The target is a bacterial protein annotated as an antibiotic biosynthesis monooxygenase, possibly a single domain of it. The binding site spans helices, strands and loops, including the start of the chain.

Target sequence: MKKMSITVSVSMQVSDFDEWKTMFDSRKSDREEAGINARAYRNVDEPNNACAIGTALSKEVFVSFFSQPVMQEALKNAGVLGPPEIKFLEEA

Starting binder, a nanobody: EVQLVESGGRLVRTGGSLRLSCAASGFTVSNSMMGWFRQAPGKEREVVAAIAPKTGNTWHADSVKGRFTISRDNAKNTVYLQMNSLKPEDTAVYYCAAQVKDKTTGEYDVYWGQGTQVTVSS

Predicted complex (target, then binder):
């Protein structure tokens, strides 16, 4: 059967990477409830630029879940500054 | 082995109703994000509805909201798509999909059924 998932990259400016990472790790179950399975990365040149890269069932499901008020509150509590930069990617 | 078997697709008239079933084996549906997708000829496959593993919270695409409802029966290990007020533009092959975690590697794989044809006539 074909694999039909989409890769999502979310780049965030954060006030403190270690605080963001702790909150990111604590929310693994919440992401799984949205079908999102992601790993965290730190920009080696900009240590407070955090990136989450992973998979989602589809772009539409991700957008629906990510835009929920509870998710926007979680971003604030994790110290995310400004709007995240989101890219939807397929394997080439 | 993980298997998904869709059934229930058939020809129906505009305004009609139809329920699709997706029988799952090799995993427990309440442990996986499950979804229904559809693909019309010459179009890209699109997500129609999804249901969250633990909570059972549902999501529906705007194009079907109010008309289609995803649900599941954990005892039967089966996911459903109730389709009401069908329109000719709903004509497509409908696919069930599941994200299943490999317990050994921790990686998630997406599995698909073979699809079931729904045709809505005028």
């Amino acid at each position: 059967m074909k694999k039909m998932s989409i890769t999502v990259s979310v780049s965030m400016q954060v006030s403190d990477f270690d605080e963001w990472k702790t909150m990111f790790d604590s929310r693994k179950s919440d992401r799984e409830e949205a079908g999102i399975n992601a790993r965290a990365y730190r920009n080696v040149d900009e240590p407070n630029n955090a990136c989450a890269i992973g998979t989602a069932l589809s772009k539409e499901v991700f957008v629906s879940f990510f835009s929920q008020p509870v998710m926007q509150e979680a971003l604030k509590n994790a110290g995310v500054l400004g709007p995240p930069e989101i890219k939807f990617l397929e394997e080439a | 082995e993980v298997q998904l078997v869709e059934s229930g697709g058939r020809l129906v008239r505009t305004g009609g109703s139809l329920r699709l079933s997706c029988a799952a084996s090799g995993f427990t549906v309440s442990n996986s994000m499950m979804g229904w997708f559809r693909q019309a000829p010459g179009k890209e496959r699109e997500v129609v509805a999804a249901i969250a593993p633990k909570t059972g919270n549902t999501w529906h695409a705007d194009s079907v909201k109010g008309r289609f409802t995803i649900s599941r029966d954990n005892a039967k290990n089966t996911v459903y798509l109730q389709m009401n007020s069908l329109k000719p533009e709903d004509t497509a092959v409908y696919y069930c999909a599941a994200q299943v975690k490999d317990k050994t590697t921790g990686e998630y794989d997406v599995y698909w059924g073979q699809g079931t044809q729904v045709t809505v006539s005028s």

Numbering runs sequentially along each chain, not by an antibody scheme. All structures and outcomes here are computed, not measured. Each variant is built on and compared with the template, the best design so far, which changes only when a variant beats it.

## G35N and Y108F

In the binder's CDR1 loop, Gly35 grazes target Leu57. In CDR3, Tyr108 hydrogen-bonds to target Glu32 and rests against Asn37. What happens to binding with G35N and Y108F?

Result: It likely drops sharply, and no reliable bound structure emerges. Position 35 may lack room for a side chain, though neither mutation is isolated.

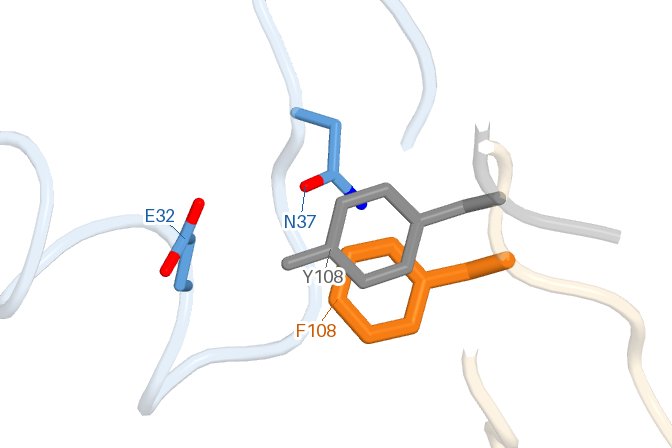
Y108F near target Glu32 and Asn37, with the old side chain gray, the new one orange and target residues blue. Only one of the repeated predictions is pictured each time, with dashes for its possible hydrogen bonds; only those that persist from model to model count as bonds in the text.

## M33Y and K54Y

CDR1's Met33 lies against target Ala34 and Gly35, while CDR2's Lys54 bonds through its backbone to target Glu33. Suppose both were tyrosine. Would this be a poorer binder?

Result: Yes, a far poorer one is predicted, with no dependable pose. Two bulky rings may crowd this helix end.

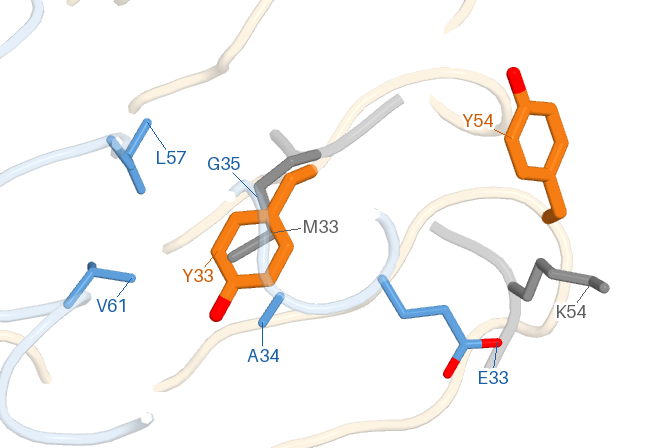
M33Y and K54Y near target Glu33, Ala34 and Gly35.

## D109N and V110I

In CDR3, Asp109 forms a salt bridge with target Lys3, and Val110 skims target residues 2–5 and Leu57. Is the D109N, V110I variant worth synthesizing for tighter binding?

Result: Probably not; predicted binding looks unchanged. Ile110 settles against target Ser5 and Leu57, perhaps offsetting the lost salt bridge.

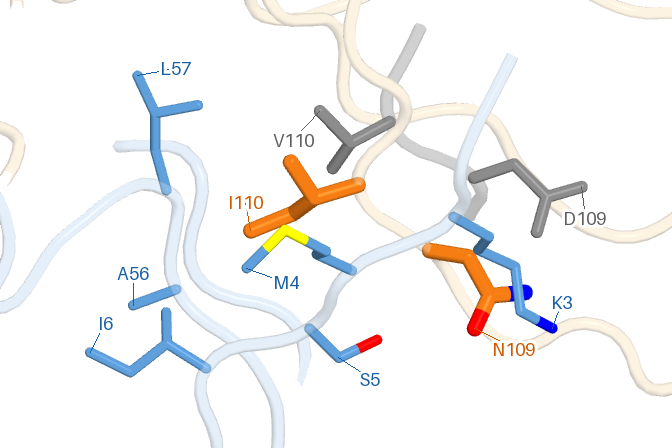
D109N and V110I beside target Lys3, Ser5 and Leu57.

## Q99S and V110I

CDR3's Gln99 hydrogen-bonds to the target's Gly35 backbone and touches Leu57, which binder Val110 only brushes. What happens to binding with Q99S and V110I?

Result: It likely goes down, and the binder's placement is uncertain. V110I was tolerated earlier, so suspicion falls on serine's shorter reach.

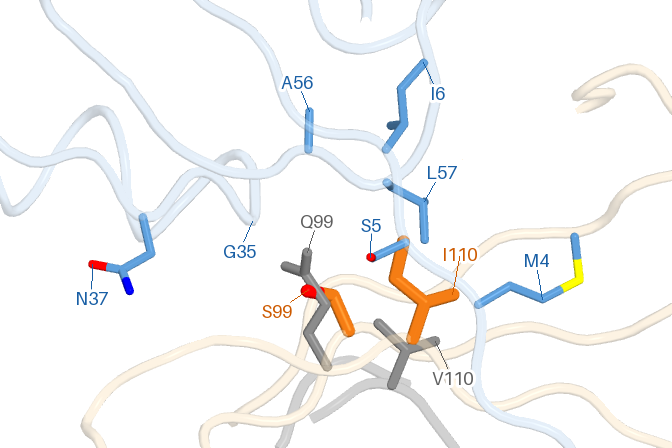
Q99S and V110I near target Ser5, Gly35 and Leu57.

## M33H and Q99S

Binder Met33 and Gln99 both contact target Gly35. Suppose M33H and Q99S were present. Would binding suffer?

Result: Yes, severely in the prediction, which finds no convincing complex. The pair may remove two supports from one patch.

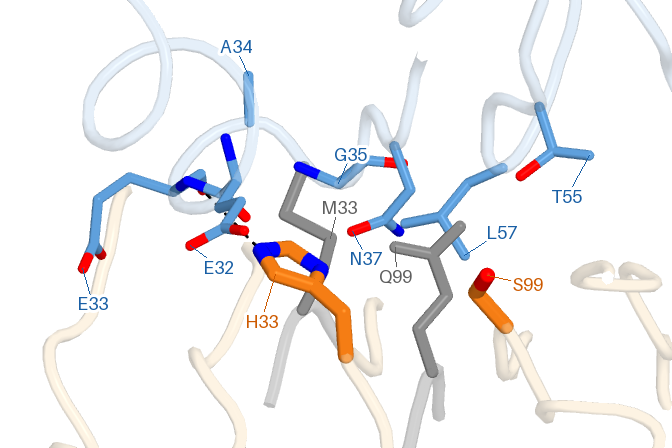
M33H and Q99S around target Ala34, Gly35 and Leu57.

## E107D and Y108F

CDR3's Glu107 pairs with target Arg39, and Tyr108 hydrogen-bonds to target Glu32. Is E107D with Y108F worth making for tighter binding?

Result: Probably not; computed binding holds steady. Both polar links vanish, suggesting neither is essential, while Phe108 still leans on target Glu32 and Asn37. This also implicates G35N in the first variant's drop.

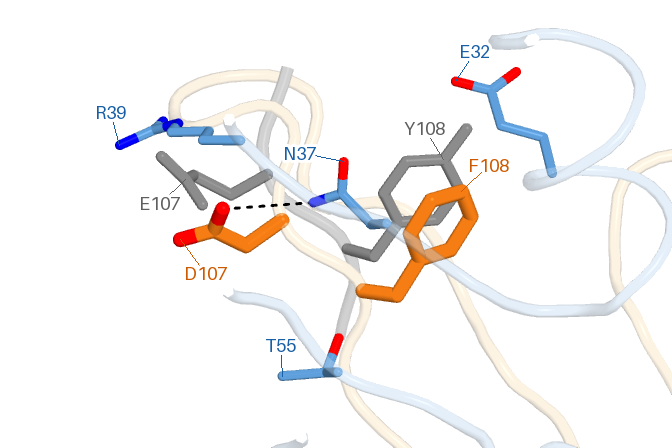
E107D and Y108F with target Glu32, Asn37 and Arg39.

## K54R and V110Q

Binder Lys54 contacts target Glu33, while Val110 sits loosely by target Ser5 and Leu57. What happens to binding with K54R and V110Q?

Result: It likely goes up, and this variant becomes the template. Arg54 keeps lysine's contacts. Gln110 presses against target Ser5 and Leu57, hydrogen-bonds to the Leu57 backbone, and pairs backbone to backbone with target Lys2. Binder Met33 also reaches Leu57. The new bonds suggest glutamine matters more, though it is not tested alone.

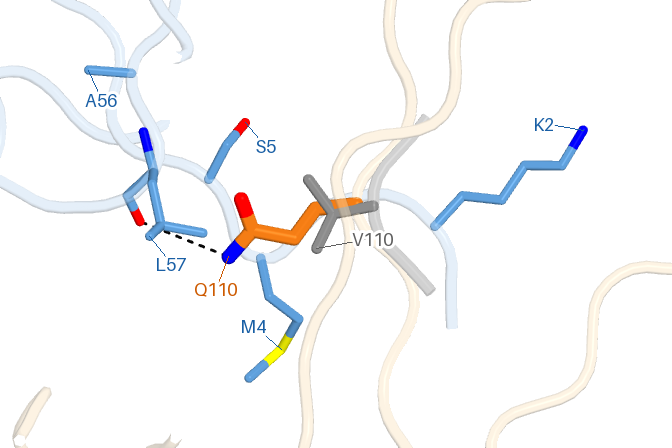
V110Q among target Lys2, Ser5 and Leu57.

## T55S and Q99H

CDR2's Thr55 hydrogen-bonds to target Glu33, and binder Gln99 to target Gly35. Would T55S and Q99H make a poorer binder?

Result: No, it is predicted to be about as good. Ser55 still bonds to Glu33. His99 bonds to target Thr55 and lies along Ala56 and Leu57. Binder Arg54, Trp59 and Tyr108 lose contacts, possibly cancelling any gain.

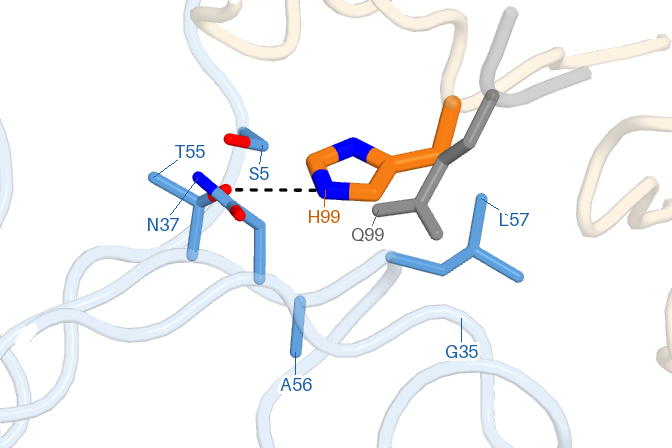
Q99H beside target Thr55, Ala56 and Leu57.

## Y108P and Q110L

Binder Tyr108 bonds to target Glu32, and Gln110 to the target backbone at Lys2 and Leu57. Is Y108P with Q110L worth synthesizing for a tighter grip?

Result: Probably not; modelled binding is similar. Pro108 touches target Asn37, and Leu110 meets target Met4 and Ser5. Nonpolar packing may compensate for the missing hydrogen bonds.

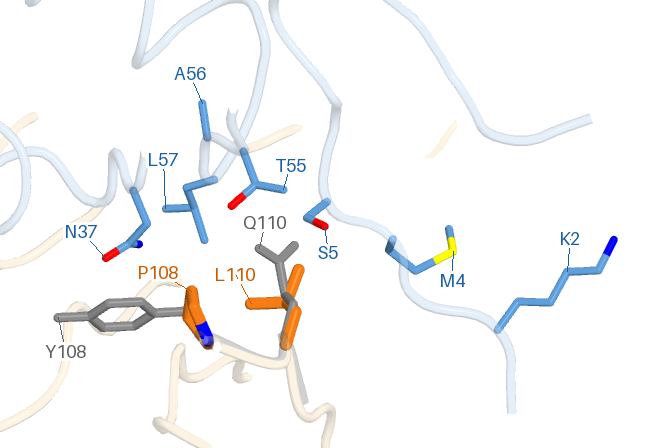
Y108P and Q110L near target Met4, Ser5 and Asn37.

## W59H and Q99I

CDR2's Trp59 contacts the target helix bearing Glu60, Val61 and Ser64. Binder Gln99 bonds to target Gly35. What happens to binding with W59H and Q99I?

Result: It likely falls. The smaller His59 scarcely reaches the helix, and Ile99 keeps the packing but loses the hydrogen bond. Either loss could outweigh new binder contacts with target Met4.

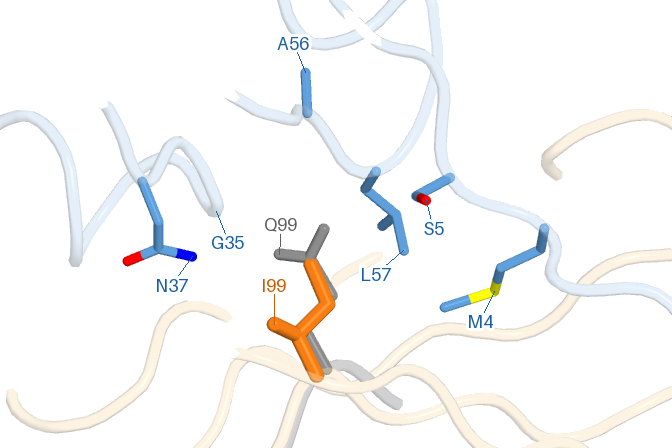
Q99I near target Gly35 and Leu57.

## G35Y and Y108I

Binder Gly35 lies just within reach of target Leu57, and Tyr108 contacts target Glu32 and Asn37. Suppose G35Y and Y108I were present. Would binding weaken?

Result: Yes, a steep decline is predicted, without a trustworthy pose. Position 108 has tolerated other changes, so crowding at 35 is the likelier cause.

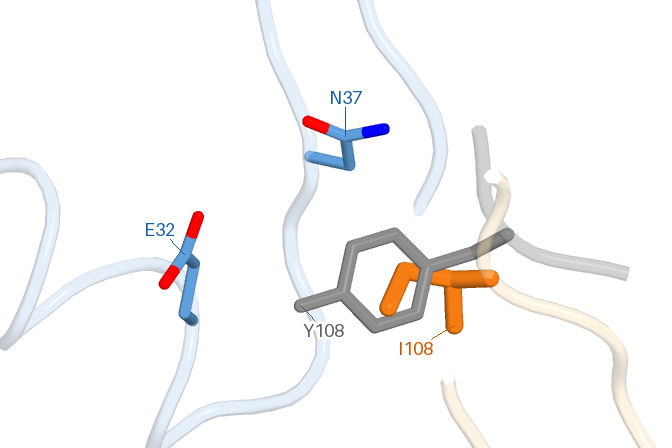
Y108I beside target Glu32 and Asn37.

## Q99H and Y108G

Binder Gln99 rests on target Gly35 and Leu57, and Tyr108 on target Asn37. Is Q99H with Y108G worth synthesizing for tighter binding?

Result: Yes, predicted binding improves, making this the template. His99 keeps the Gly35 backbone bond and adds one to target Thr55. The Gly108 backbone bonds to target Ser5 and Thr55, although binder Glu107 loses its salt bridge. Flexible glycine may let CDR3 settle closer. Q99H brought no gain alongside T55S, so its partner seems to matter.

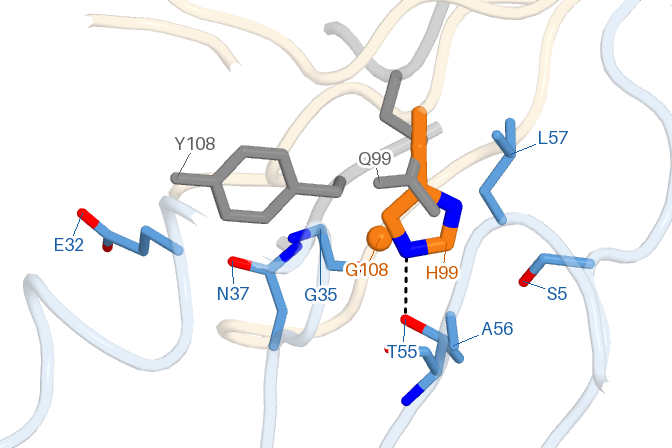
Q99H and Y108G with target Ser5, Gly35 and Thr55.

## H99Y and D109R

Binder His99 fits against target Thr55 through Leu57, and Asp109 now pairs with target Lys2. What happens to binding with H99Y and D109R?

Result: It likely plunges, leaving no credible pose. Tyrosine may be too large, and arginine may repel the target's nearby lysines.

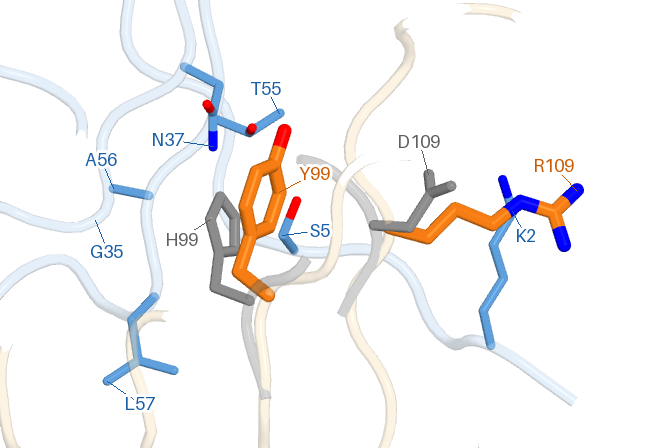
H99Y and D109R laid onto the template's pose, near target Lys2 and Thr55.

## M33L and Q110Y

Binder Met33 touches target Ala34, Gly35, Leu57 and Val61, while Gln110 bonds to the target backbone at Lys3 and Leu57. Would M33L and Q110Y make a poorer binder?

Result: No, it is expected to bind about as well, in a shifted pose. Leu33 keeps only Ala34 and Gly35. Tyr110 bonds to target Gly35 and Thr55 as His99 lets go of the latter, apparently an even trade.

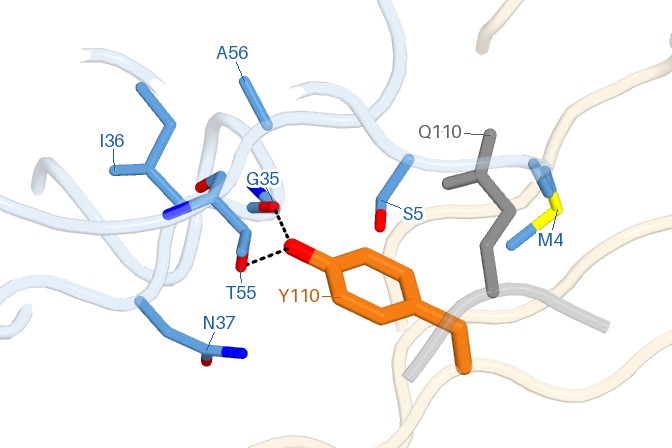
Q110Y among target Met4, Gly35 and Thr55.

## A52S and Q110L

CDR2's Ala52 sits against target Glu33, and binder Gln110 bonds to the target backbone. Is A52S with Q110L worth making for stronger binding?

Result: No, it is predicted to bind worse. Ser52 adds a bond to the Glu33 backbone, but Leu110 only packs against target Met4 and Ser5, and binder Asp109 loses its salt bridge. Q110L was tolerated before, so its cost may depend on context, or A52S may contribute.

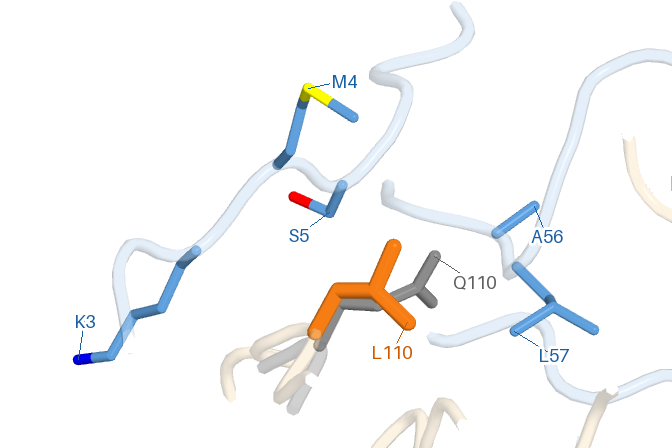
Q110L near target Met4, Ser5 and Leu57.

## P53Y and T105W

CDR2's Pro53 leans on target Glu33, and CDR3's Thr105 grazes target Arg39. What happens to binding with P53Y and T105W?

Result: It likely falls a long way, with no reliable structure to explain why. Added bulk or the loss of proline's rigidity could disturb the loops.

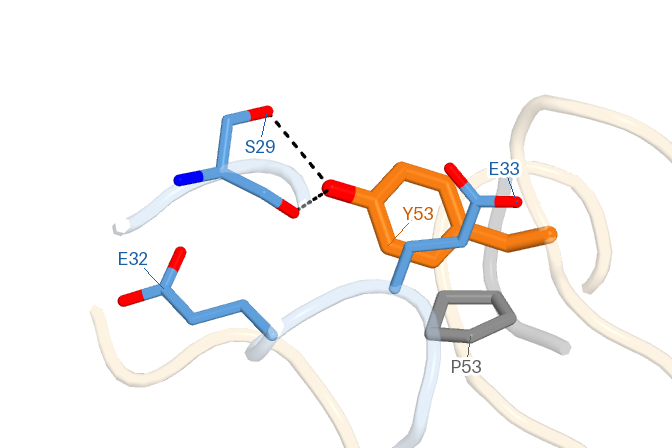
P53Y near target Ser29, Glu32 and Glu33.

## K101Q and E107L

CDR3's Lys101 forms a salt bridge with target Glu32 but lies near the target's similarly charged Lys28. Binder Glu107 now just brushes target Asn37 and Thr55. Suppose K101Q and E107L were present. Would this be a poorer binder?

Result: No, a better one is predicted, and both mutations stay. Gln101 hydrogen-bonds to target Asn37, and Leu107 nestles against target Ala38 and Arg39. Less repulsion and better packing plausibly outweigh the lost salt bridge and reduced contact with target Glu33 and Val61.

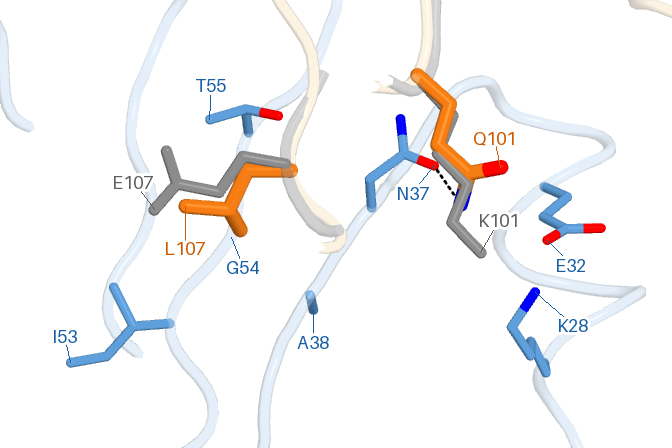
K101Q and E107L with target Lys28, Glu32, Asn37 and Ala38.

## What this target wants

The best design carries K54R, Q99H, K101Q, E107L, Y108G and V110Q. It is predicted to bind far better than the start, with moderate confidence in the modelled interface.

Final sequence: EVQLVESGGRLVRTGGSLRLSCAASGFTVSNSMMGWFRQAPGKEREVVAAIAPRTGNTWHADSVKGRFTISRDNAKNTVYLQMNSLKPEDTAVYYCAAHVQDKTTGLGDQYWGQGTQVTVSS

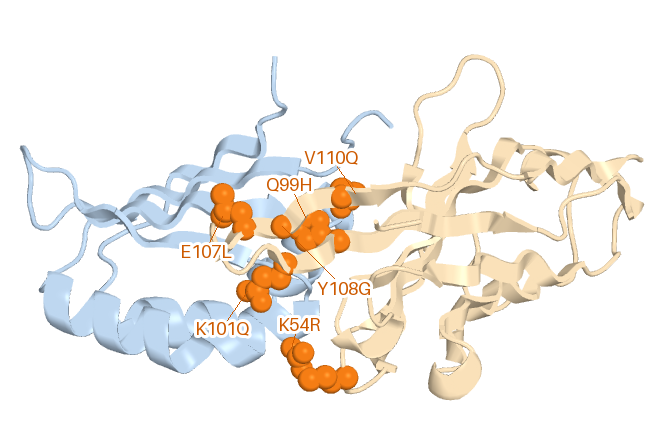
The final complex, with the target pale blue, the binder pale orange and mutated side chains as orange spheres.

The predictions favor a CDR3 that fits closely around target Asn37, Thr55 and Leu57, relying on hydrogen bonds more than salt bridges. In the binder, that means medium-sized polar side chains at His99, Gln101 and Gln110, a flexible Gly108 and a nonpolar Leu107. These mutations arrived in pairs, so individual credit is uncertain.

Around them, the models favor keeping the binder's hydrophobic supports: Met33 and Phe37 on target Leu57, Val47 and Trp59 on target Glu60, and Trp112 on target Met1 and Met4. Binder Pro53 and the hydroxyl-bearing Thr55 hold target Glu33.

The predictions argue against replacing binder Gly35 or shortening position 99 to serine. More tentatively, they disfavor aromatic rings at 33, 53, 54 and 105, tyrosine or isoleucine at 99, a smaller ring at 59, and positive charge at 109.